# Reading an antibody interface with a DUF4177 protein

The starting design is an antibody Fv modelled across the strands and an adjacent helix of its target, a DUF4177 domain-containing protein from Streptomycetaceae.

Target: MTWEQDHAVYRVYFWDTASNQSHEYQVSEADVDEVLDWTRREAESQGWTYTVYAQVSDEGRPGLVRLCGVMGDPFAA

Starting design: VH: QVQLVQSGAEVKKPGSSVKVSCKASGGSFSDYLYSWVRQAPGQGLEYLGWIYPSLGIIKYNEKFKGRVTITADKSTSTAYMELSSLRSEDTAVYYCARDANPVYEPDNILLYWGQGTMVTVSS VL: DVVMTQSPLSLPVTLGQPASISCRSSQSLVNGKGNNNLYWFQQRPGQSPRRLIYKGSNRASGVPDRFSGSGSGTDFTLKISRVEAEDVGVYYCMQDSTPPYTFGQGTKLEIK

Folding the sequences together gives this model.
């Protein structure tokens, strides 16, 4: 099977452990290098960690592929 | 030098929509965060939301969920705010504002403000 | 949403005297870098808001040194060392720690 999507959908999570908060953004209409650049700069400015996913569909089921950042949800435990 | 020039005053009937424009100059338009803030007569400031045009990221104040739409047109360096289902309590001056620095230097927010757009909602 | 509470809401002051405005947030505004996500704005009668202080204590360009910001975490103060006639207006604190940004109720500074 072969298909192409020109702009992936990304999901960016920022993990603010100082305030026990996370901030989630969905990004489309951008290339991955733009998303990573924005993510890294915003996290550095605030002292946050982050995780960036590409959103995918597997036989109609939504899924996330981690591209970079911390593994897992720091607040899940 | 940074300028934010907003569209002119509007008088609207309840139930209609208004779209306010904010034309920006000074710097690369899409690299900055643009915010919308309103002020009812004799009242304080109320934040509506923001847009980062480079990535199309938008955040709304949930108070206005479903009624506010914030967009940007990179080709004209113009940000827009549209408020639908207008009520008399939406009568306010609507401001756009921009950060002092590009988004990758985000510690100088809301430095530049437009002149404001009066929106009056009356029957 | 983060609630920002200002005190007082009305501040009559004699020209040349100091003024002090308090702002309290419902949660800490200190980020992981130790910076306070707190701002002060001035709105003169009939004008757009103007930023005075960013990140808790830094004066914006063109703001007179009689304005100063202090505080950390949840409690912040704007001080005017000697009030001048041009300082009449409404002062707002604002946070950008958690979207959406939220403002305090405003403090109306008047010359008595």
């Amino acid at each position: 099977m072969t298909w192409e999507q020109d702009h992936a959908v990304y999901r960016v999570y920022f993990w603010d452990t100082a305030s026990n908060q996370s901030h989630e953004y969905q990004v489309s209409e951008a290339d991955v290098d733009e998303v990573l650049d924005w993510t890294r700069r915003e996290a550095e400015s605030q002292g946050w960690t982050y995780t960036v996913y590409a959103q995918v569909s597997d036989e109609g089921r939504p899924g996330l592929v981690r591209l970079c950042g911390v593994m897992g949800d720091p607040f899940a435990a | 030098q940074v300028q934010l020039v907003q569209s002119g005053a509007e008088v609207k009937k309840p139930g209609s929509s208004v779209k306010v424009s904010c034309k920006a100059s000074g710097g690369s338009f899409s690299d900055y965060l643009y915010s919308w803030v309103r002020q009812a007569p004799g009242q304080g400031l109320e934040y509506l939301g923001w847009i980062y045009p480079s990535l199309g990221i938008i955040k709304y104040n949930e108070k206005f969920k479903g009624r506010v739409t914030i967009t940007a047109d990179k080709s004209t360096s113009t940000a827009y705010m549209e408020l639908s289902s207008l009520r008399s309590e939406d009568t306010a001056v609507y401001y756009c504002a921009r950060d002092a620095n590009p988004v990758y230097e985000p510690d100088n927010i809301l430095l530049y403000w437009g002149q404001g757009t009066m929106v009056t909602v009356s029957s | 949403d983060v609630v920002m509470t200002q005190s007082p809401l009305s501040l009559p002051v004699t020209l040349g005297q100091p003024a002090s405005i308090s702002c309290r947030s419902s949660q800490s505004l200190v980020n992981g870098k130790g910076n306070n996500n707190l701002y002060w704005f001035q709105q003169r009668p009939g004008q757009s808001p103007r930023r005075l202080i960013y990140k808790g204590s830094n004066r914006a360009s063109g703001v007179p040194d009689r304005f100063s910001g202090s505080g950390s975490g949840t409690d912040f103060t704007l001080k005017i060392s000697r009030v001048e006639a041009e300082d009449v207006g409404v002062y707002y604190c604002m946070q950008d720690s958690t979207p959406p940004y939220t403002f305090g109720q405003g403090t109306k500074l008047e010359i008595k």

Antibody residues carry H: (heavy) or L: (light) and are numbered sequentially along each chain; target residues have no prefix. All structures and rankings are computed predictions, untested by experiment.

In CDR-H2, H:Trp50, H:Tyr52, H:Leu55 and H:Ile57 cover a hydrophobic patch around Tyr25, Val27 and Trp38, while H:Lys59 hydrogen-bonds to the Glu24 backbone. H:Tyr104 in CDR-H3 leans on Arg41. The light chain adds hydrogen bonds from CDR-L1 to Ser45 and Gln46 at the helix end, and from CDR-L3 to Gln21. Each design is built on and compared with the best so far, called the working design.

## Design 1

Q: What does L:p.Ser97Asp do in CDR-L3?

A: It ranks worse, so the starting design stays. The serine only grazes His23, and with aspartate the complex cannot be modelled with confidence. An added negative charge may suit this acidic target poorly, but there are no reliable contacts to confirm that.

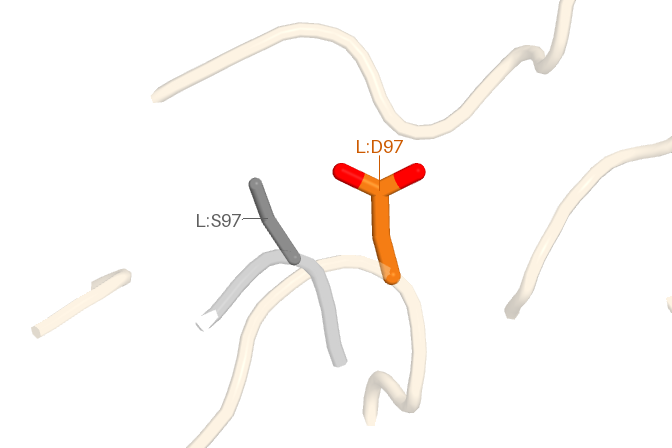
L:p.Ser97Asp is shown with the old side chain gray and the new one orange; target residues, blue in close-ups, are too distant to be drawn here. In every panel, a dashed line is a polar contact in that particular model; the text follows the consensus of the predictions, so the two can differ.

## Design 2

Q: How does CDR-H2 respond to H:p.Tyr52Trp + H:p.Ile57Phe?

A: The design ranks far worse and is dropped. H:Tyr52 rests on Trp38, and H:Ile57 fits against Tyr25, Val27 and Trp38. With both enlarged, no dependable pose emerges. Crowding of the patch is plausible, though neither change can be blamed alone.

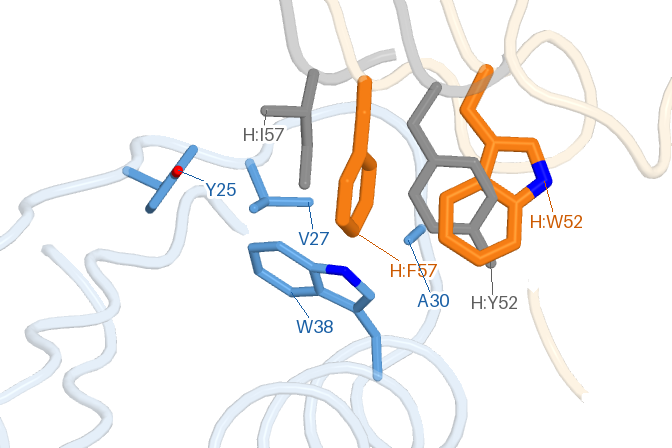
H:p.Tyr52Trp + H:p.Ile57Phe appears with Tyr25, Val27, Ala30 and Trp38.

## Design 3

Q: What follows from H:p.Trp50Tyr + H:p.Ile57Leu on the same patch?

A: The rank is about the same, and the pair is not adopted. H:Tyr50 only brushes Tyr25, where tryptophan lies against it. H:Leu57 keeps Tyr25 and Trp38 but loses Val27. Preserving aromatic and aliphatic character seems sufficient despite the lighter contact.

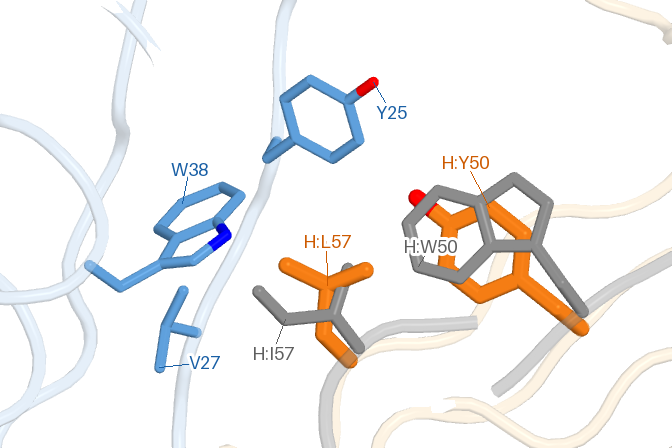
H:p.Trp50Tyr + H:p.Ile57Leu is drawn beside Tyr25, Val27 and Trp38.

## Design 4

Q: Where does the CDR-H2 pair H:p.Ile57Gln + H:p.Lys59Arg rank?

A: It ranks far worse and is discarded. The original residues both touch Tyr25, with the lysine also bonding to the Glu24 backbone; the variant has no trustworthy placement. Glutamine may put a polar amide on a hydrophobic surface, or arginine may distort the backbone bond, but the two effects cannot be separated.

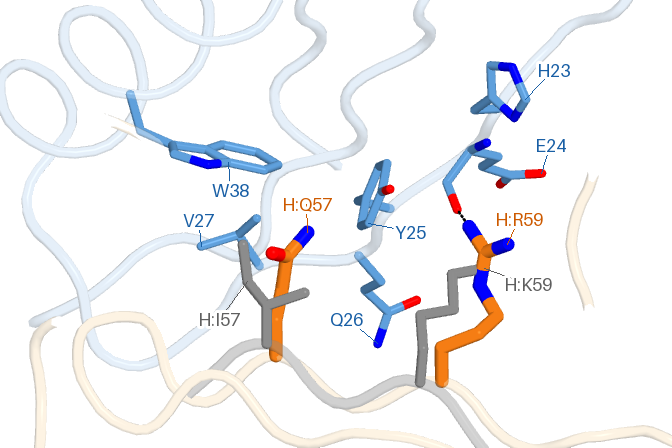
H:p.Ile57Gln + H:p.Lys59Arg is shown with His23 through Val27 and Trp38.

## Design 5

Q: What does H:p.Tyr104Met + H:p.Asp107Arg do in CDR-H3?

A: This pair ranks better and becomes the working design. Where tyrosine leans only on Arg41, flexible H:Met104 lies along Glu34, Asp37 and Trp38, and its backbone hydrogen-bonds to Arg41. H:Asp107 has no stable partner, whereas H:Arg107 forms a salt bridge with Glu42. Closer fit and a charge that complements the acidic helix could both contribute.

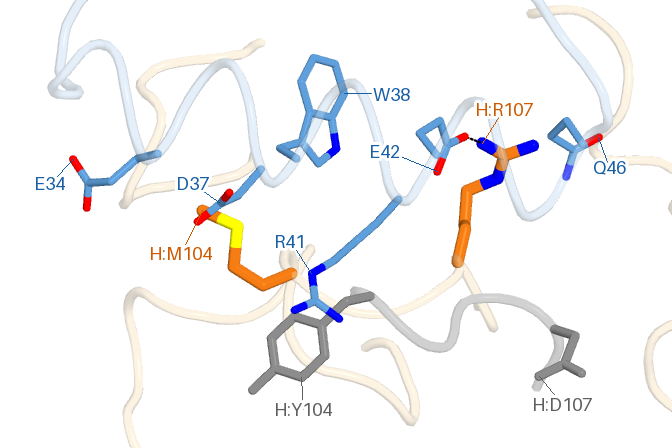
H:p.Tyr104Met + H:p.Asp107Arg appears with Glu34, Asp37, Trp38, Arg41 and Glu42.

## Design 6

Q: How does H:p.Leu55Phe fare in CDR-H2?

A: The rank hardly moves, so leucine stays. Leucine touches Trp38 and makes backbone hydrogen bonds with Ser28 and Glu29. Phenylalanine also reaches Val27, Ala30, Glu34 and Val35 but loses the Glu29 bond; elsewhere, the L:Ser97 backbone gains a bond to Gln21. A wider footprint does not guarantee a better rank.

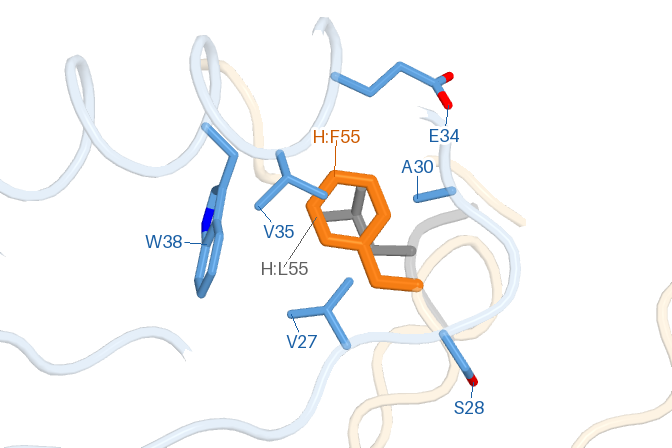
H:p.Leu55Phe is drawn among Val27, Ser28, Ala30, Glu34, Val35 and Trp38.

## Design 7

Q: What happens with H:p.Tyr52Ile + L:p.Asn37Arg, in CDR-H2 and CDR-L1?

A: The design ranks better, and both changes carry forward. The contacts do not explain why. H:Ile52 loses steady contact with Trp38, L:Arg37 merely skims Gln46 where asparagine hydrogen-bonds, and the H:Arg107 salt bridge disappears. H:Leu55 does gain contact with Val27, and L:Lys33 with Gln46, so the interface may settle differently.

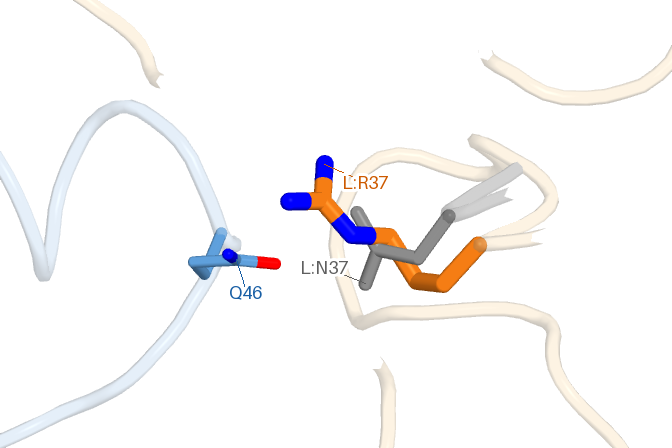
L:p.Asn37Arg is shown beside Gln46.

## Design 8

Q: How does H:p.Met104Tyr + L:p.Lys33Leu, in CDR-H3 and CDR-L1, compare?

A: It ranks worse and is set aside. Tyrosine keeps the backbone bond to Arg41 but gives up methionine's contacts with Glu34, Asp37 and Trp38. L:Leu33 touches Ser45 through Gly47, without lysine's backbone bond to Gln46. Together with Design 5, this suggests that methionine fits the helix better, although neither design isolates it.

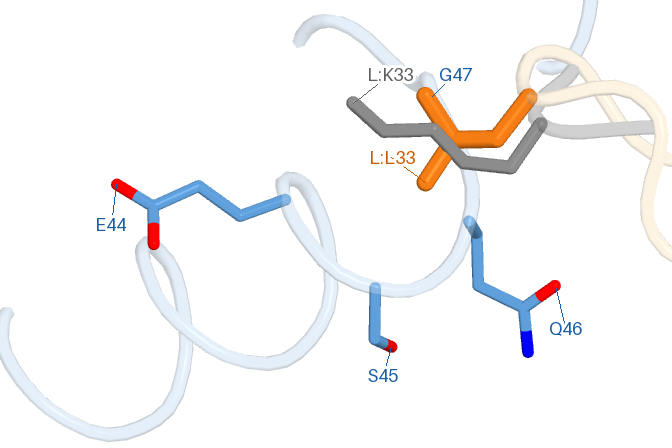
L:p.Lys33Leu appears with Glu44, Ser45, Gln46 and Gly47.

## Design 9

Q: What comes of H:p.Val103Glu + L:p.Ser97Gln, in CDR-H3 and CDR-L3?

A: The design ranks about level and is not kept. H:Val103 grazes Trp38, and glutamate finds no lasting partner. L:Gln97 trades serine's backbone bond to Gln21 for a hydrogen bond to Ser19. Elsewhere, new heavy-chain packing on Glu34, Trp38 and Ser45 may offset lost polar contacts with Ser28 and Glu29.

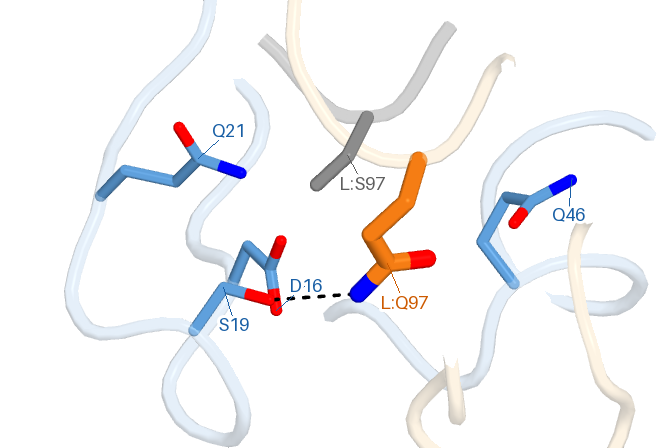
L:p.Ser97Gln is drawn with Asp16, Ser19, Gln21 and Gln46.

## Design 10

Q: What is the effect of L:p.Lys33Asn in CDR-L1?

A: The rank is essentially unchanged, and lysine remains. Asparagine preserves the backbone bond and packing with Gln46, loses Gly47, and hydrogen-bonds to the Glu44 and Ser45 backbone. An amide suits the exposed backbone of a helix end, but H:Met104 loses its bond to Arg41, perhaps cancelling any benefit.

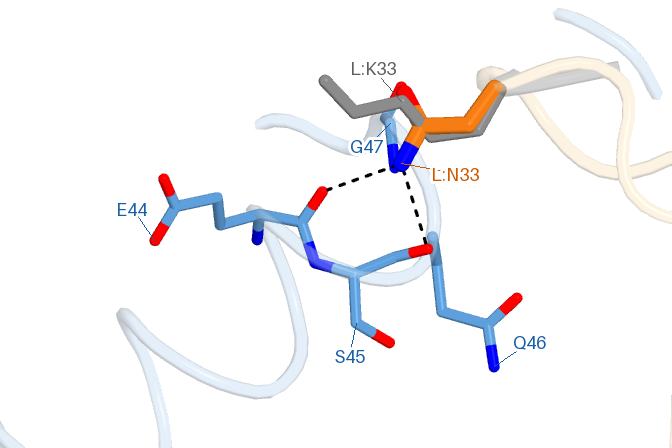
L:p.Lys33Asn is shown with Glu44 through Gly47.

## Design 11

Q: Where does L:p.Asn31Asp, in the same loop, rank?

A: It ranks worse, so asparagine is retained. L:Asn31 lies against Gln46 and hydrogen-bonds to it, while aspartate rests on Ser45 instead. The pose shifts: other light-chain bonds form, but H:Lys59 releases the Glu24 backbone and H:Leu55 leaves Val27. The side chains are nearly identical in shape, so the likely cause is the lost hydrogen-bond donor or the added charge.

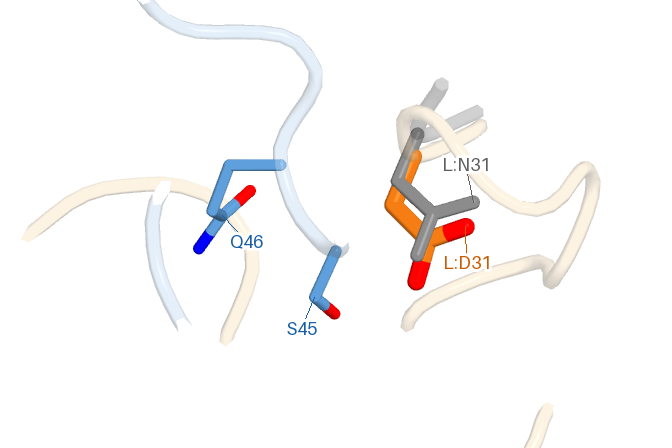
L:p.Asn31Asp appears with Ser45 and Gln46, the old binder overlaid on the new pose.

## Design 12

Q: How does CDR-L3 take L:p.Pro99Glu?

A: The change ranks better and joins the working design. Proline only brushes His23, whereas glutamate lies against Tyr25 and hydrogen-bonds to it, plausibly securing a residue that CDR-H2 already holds. Elsewhere, H:Pro106 meets Ser45 and H:Arg107 meets Glu42, while H:Met104 leaves Glu34 and H:Lys74 loses a salt bridge with Glu29. Even an acidic target can evidently accommodate a carboxylate that has a partner.

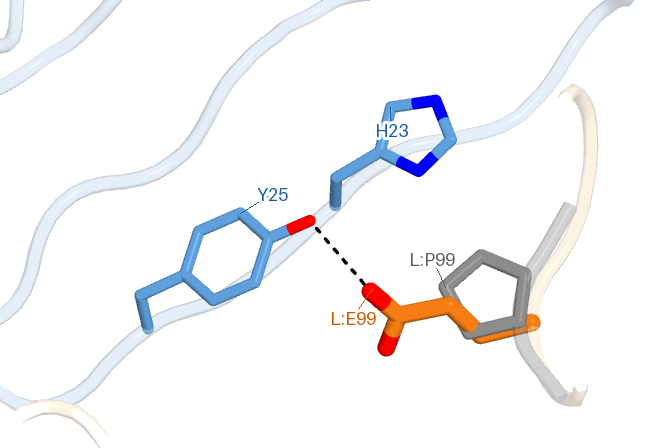
L:p.Pro99Glu is drawn beside His23 and Tyr25.

## Design 13

Q: What results from H:p.Pro106Glu + L:p.Lys33Asn, in CDR-H3 and CDR-L1?

A: The ranking holds about steady, and neither change is taken up. H:Glu106 touches Ser45 just as proline does. L:Asn33 again gives up Gly47, adds bonds to the Glu44 and Ser45 backbone and keeps its hold on Gln46. Both positions appear to allow some variation.

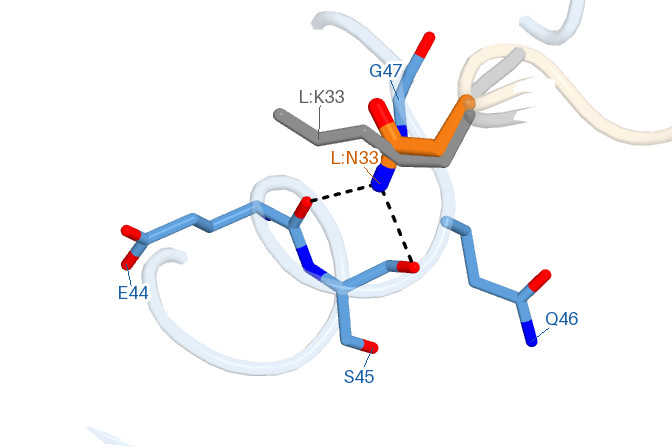
L:p.Lys33Asn appears alongside Glu44, Ser45, Gln46 and Gly47.

## Design 14

Q: How does L:p.Arg37Leu + L:p.Ser97Phe, in CDR-L1 and CDR-L3, fare?

A: This design ranks worse and is left behind. L:Leu37, like arginine, hardly reaches Gln46. L:Phe97 rests on Ser19 but lacks the backbone bond to Gln21, and L:Thr98 stops packing there too. Heavy-chain contacts return at Glu29 and Glu34 and vanish at Glu42 and Ser45. Hydrophobic side chains may suit this polar region poorly, though either change could be responsible.

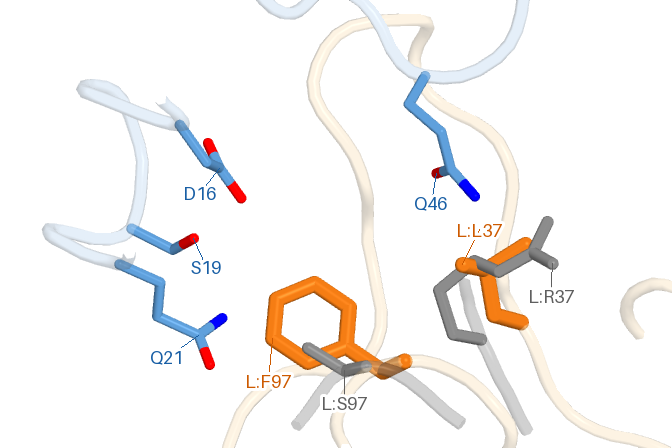
L:p.Arg37Leu + L:p.Ser97Phe is shown with Asp16, Ser19, Gln21 and Gln46.

## Design 15

Q: What does H:p.Gly56Ala + L:p.Asn35His do in CDR-H2 and CDR-L1?

A: It roughly ties with the working design, which stays. H:Gly56 skims Gln26, Ser28 and Glu29, and alanine settles against Glu29. L:His35 remains as marginal to Ser45 as asparagine. Such peripheral contacts seem to matter little.

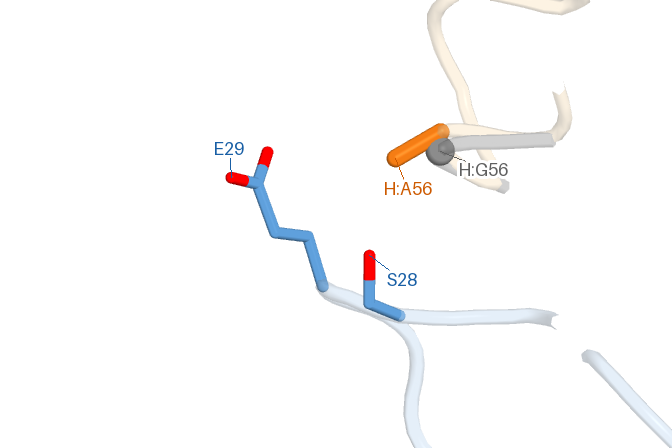
H:p.Gly56Ala is drawn with Ser28 and Glu29.

## Design 16

Q: How does the CDR-H2 pair H:p.Ser54Lys + H:p.Gly56Phe compare?

A: There is no clear difference in rank, so it is not adopted. H:Ser54 grazes Glu29 and Ala30; lysine approaches Glu29 and Glu34 without forming a salt bridge. H:Phe56 meets Glu29 more fully than glycine, while H:Ile52 gains Trp38 and H:Leu55 gains Glu34. This rim apparently has room for bulk without rewarding it.

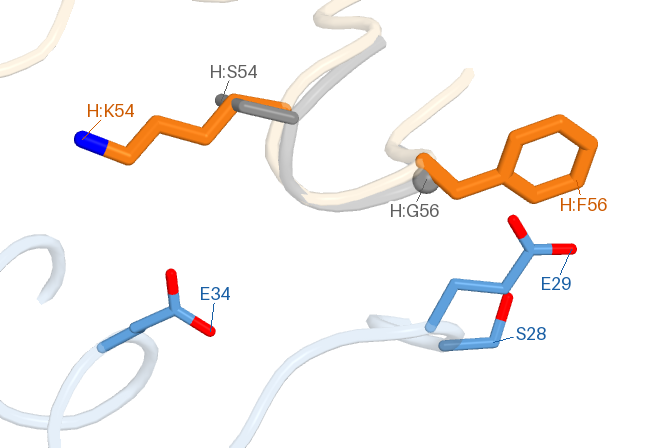
H:p.Ser54Lys + H:p.Gly56Phe appears with Ser28, Glu29 and Glu34.

## Design 17

Q: What happens with H:p.Glu105Ser in CDR-H3?

A: It ranks much the same, and glutamate stays. Neither side chain engages the target steadily, which probably explains the tolerance. H:Arg107 loses contact with Glu42 at no evident cost.

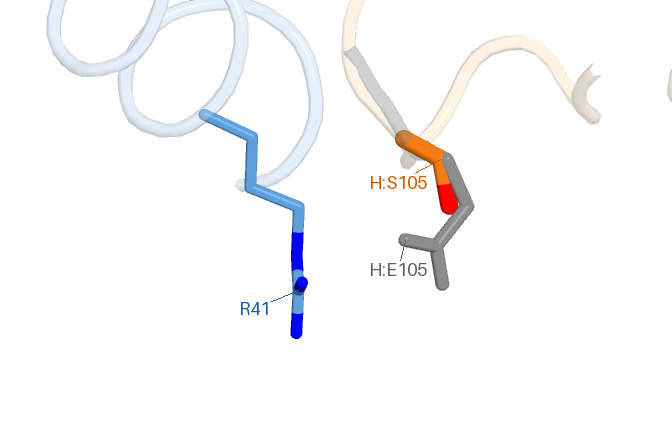
H:p.Glu105Ser is shown with Arg41.

## What the predictions favor

Design 12 is the overall best, ranking far better than the start, with a confidently predicted interface. It carries H:p.Tyr52Ile + H:p.Tyr104Met + H:p.Asp107Arg + L:p.Asn37Arg + L:p.Pro99Glu.

Final design: VH: QVQLVQSGAEVKKPGSSVKVSCKASGGSFSDYLYSWVRQAPGQGLEYLGWIIPSLGIIKYNEKFKGRVTITADKSTSTAYMELSSLRSEDTAVYYCARDANPVMEPRNILLYWGQGTMVTVSS VL: DVVMTQSPLSLPVTLGQPASISCRSSQSLVNGKGNNRLYWFQQRPGQSPRRLIYKGSNRASGVPDRFSGSGSGTDFTLKISRVEAEDVGVYYCMQDSTEPYTFGQGTKLEIK

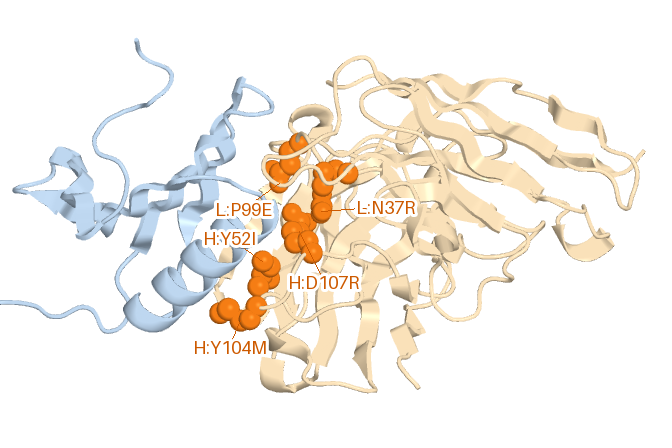
The final complex shows the target in pale blue, the binder in pale orange and side chains that differ from the start as orange spheres.

Over Tyr25, Val27 and Trp38, the predictions favor an aromatic residue at H:50, a hydrophobic one at H:55 and a branched aliphatic one at H:57. Beside them, H:Lys59 bonds to the strand backbone, and glutamate at L:99, the only improvement shown in isolation, hydrogen-bonds to Tyr25.

Along the helix, they favor flexible H:Met104 paired with positive H:Arg107. H:Ile52 with L:Arg37 is also preferred, for unclear reasons. At Gln46, the favored arrangement is a neutral amide at L:31 with backbone bonds from L:Gly32 and L:Lys33; at Gln21, it is polar residues at L:97 and L:98.

The predictions argue against aspartate at L:31 or L:97. They also disfavor several pairs: larger aromatics at H:52 and H:57, H:Gln57 with H:Arg59, H:Tyr104 with L:Leu33, and hydrophobic residues at L:37 and L:97. Extra bulk at H:54 through H:56 adds contacts without a predicted advantage.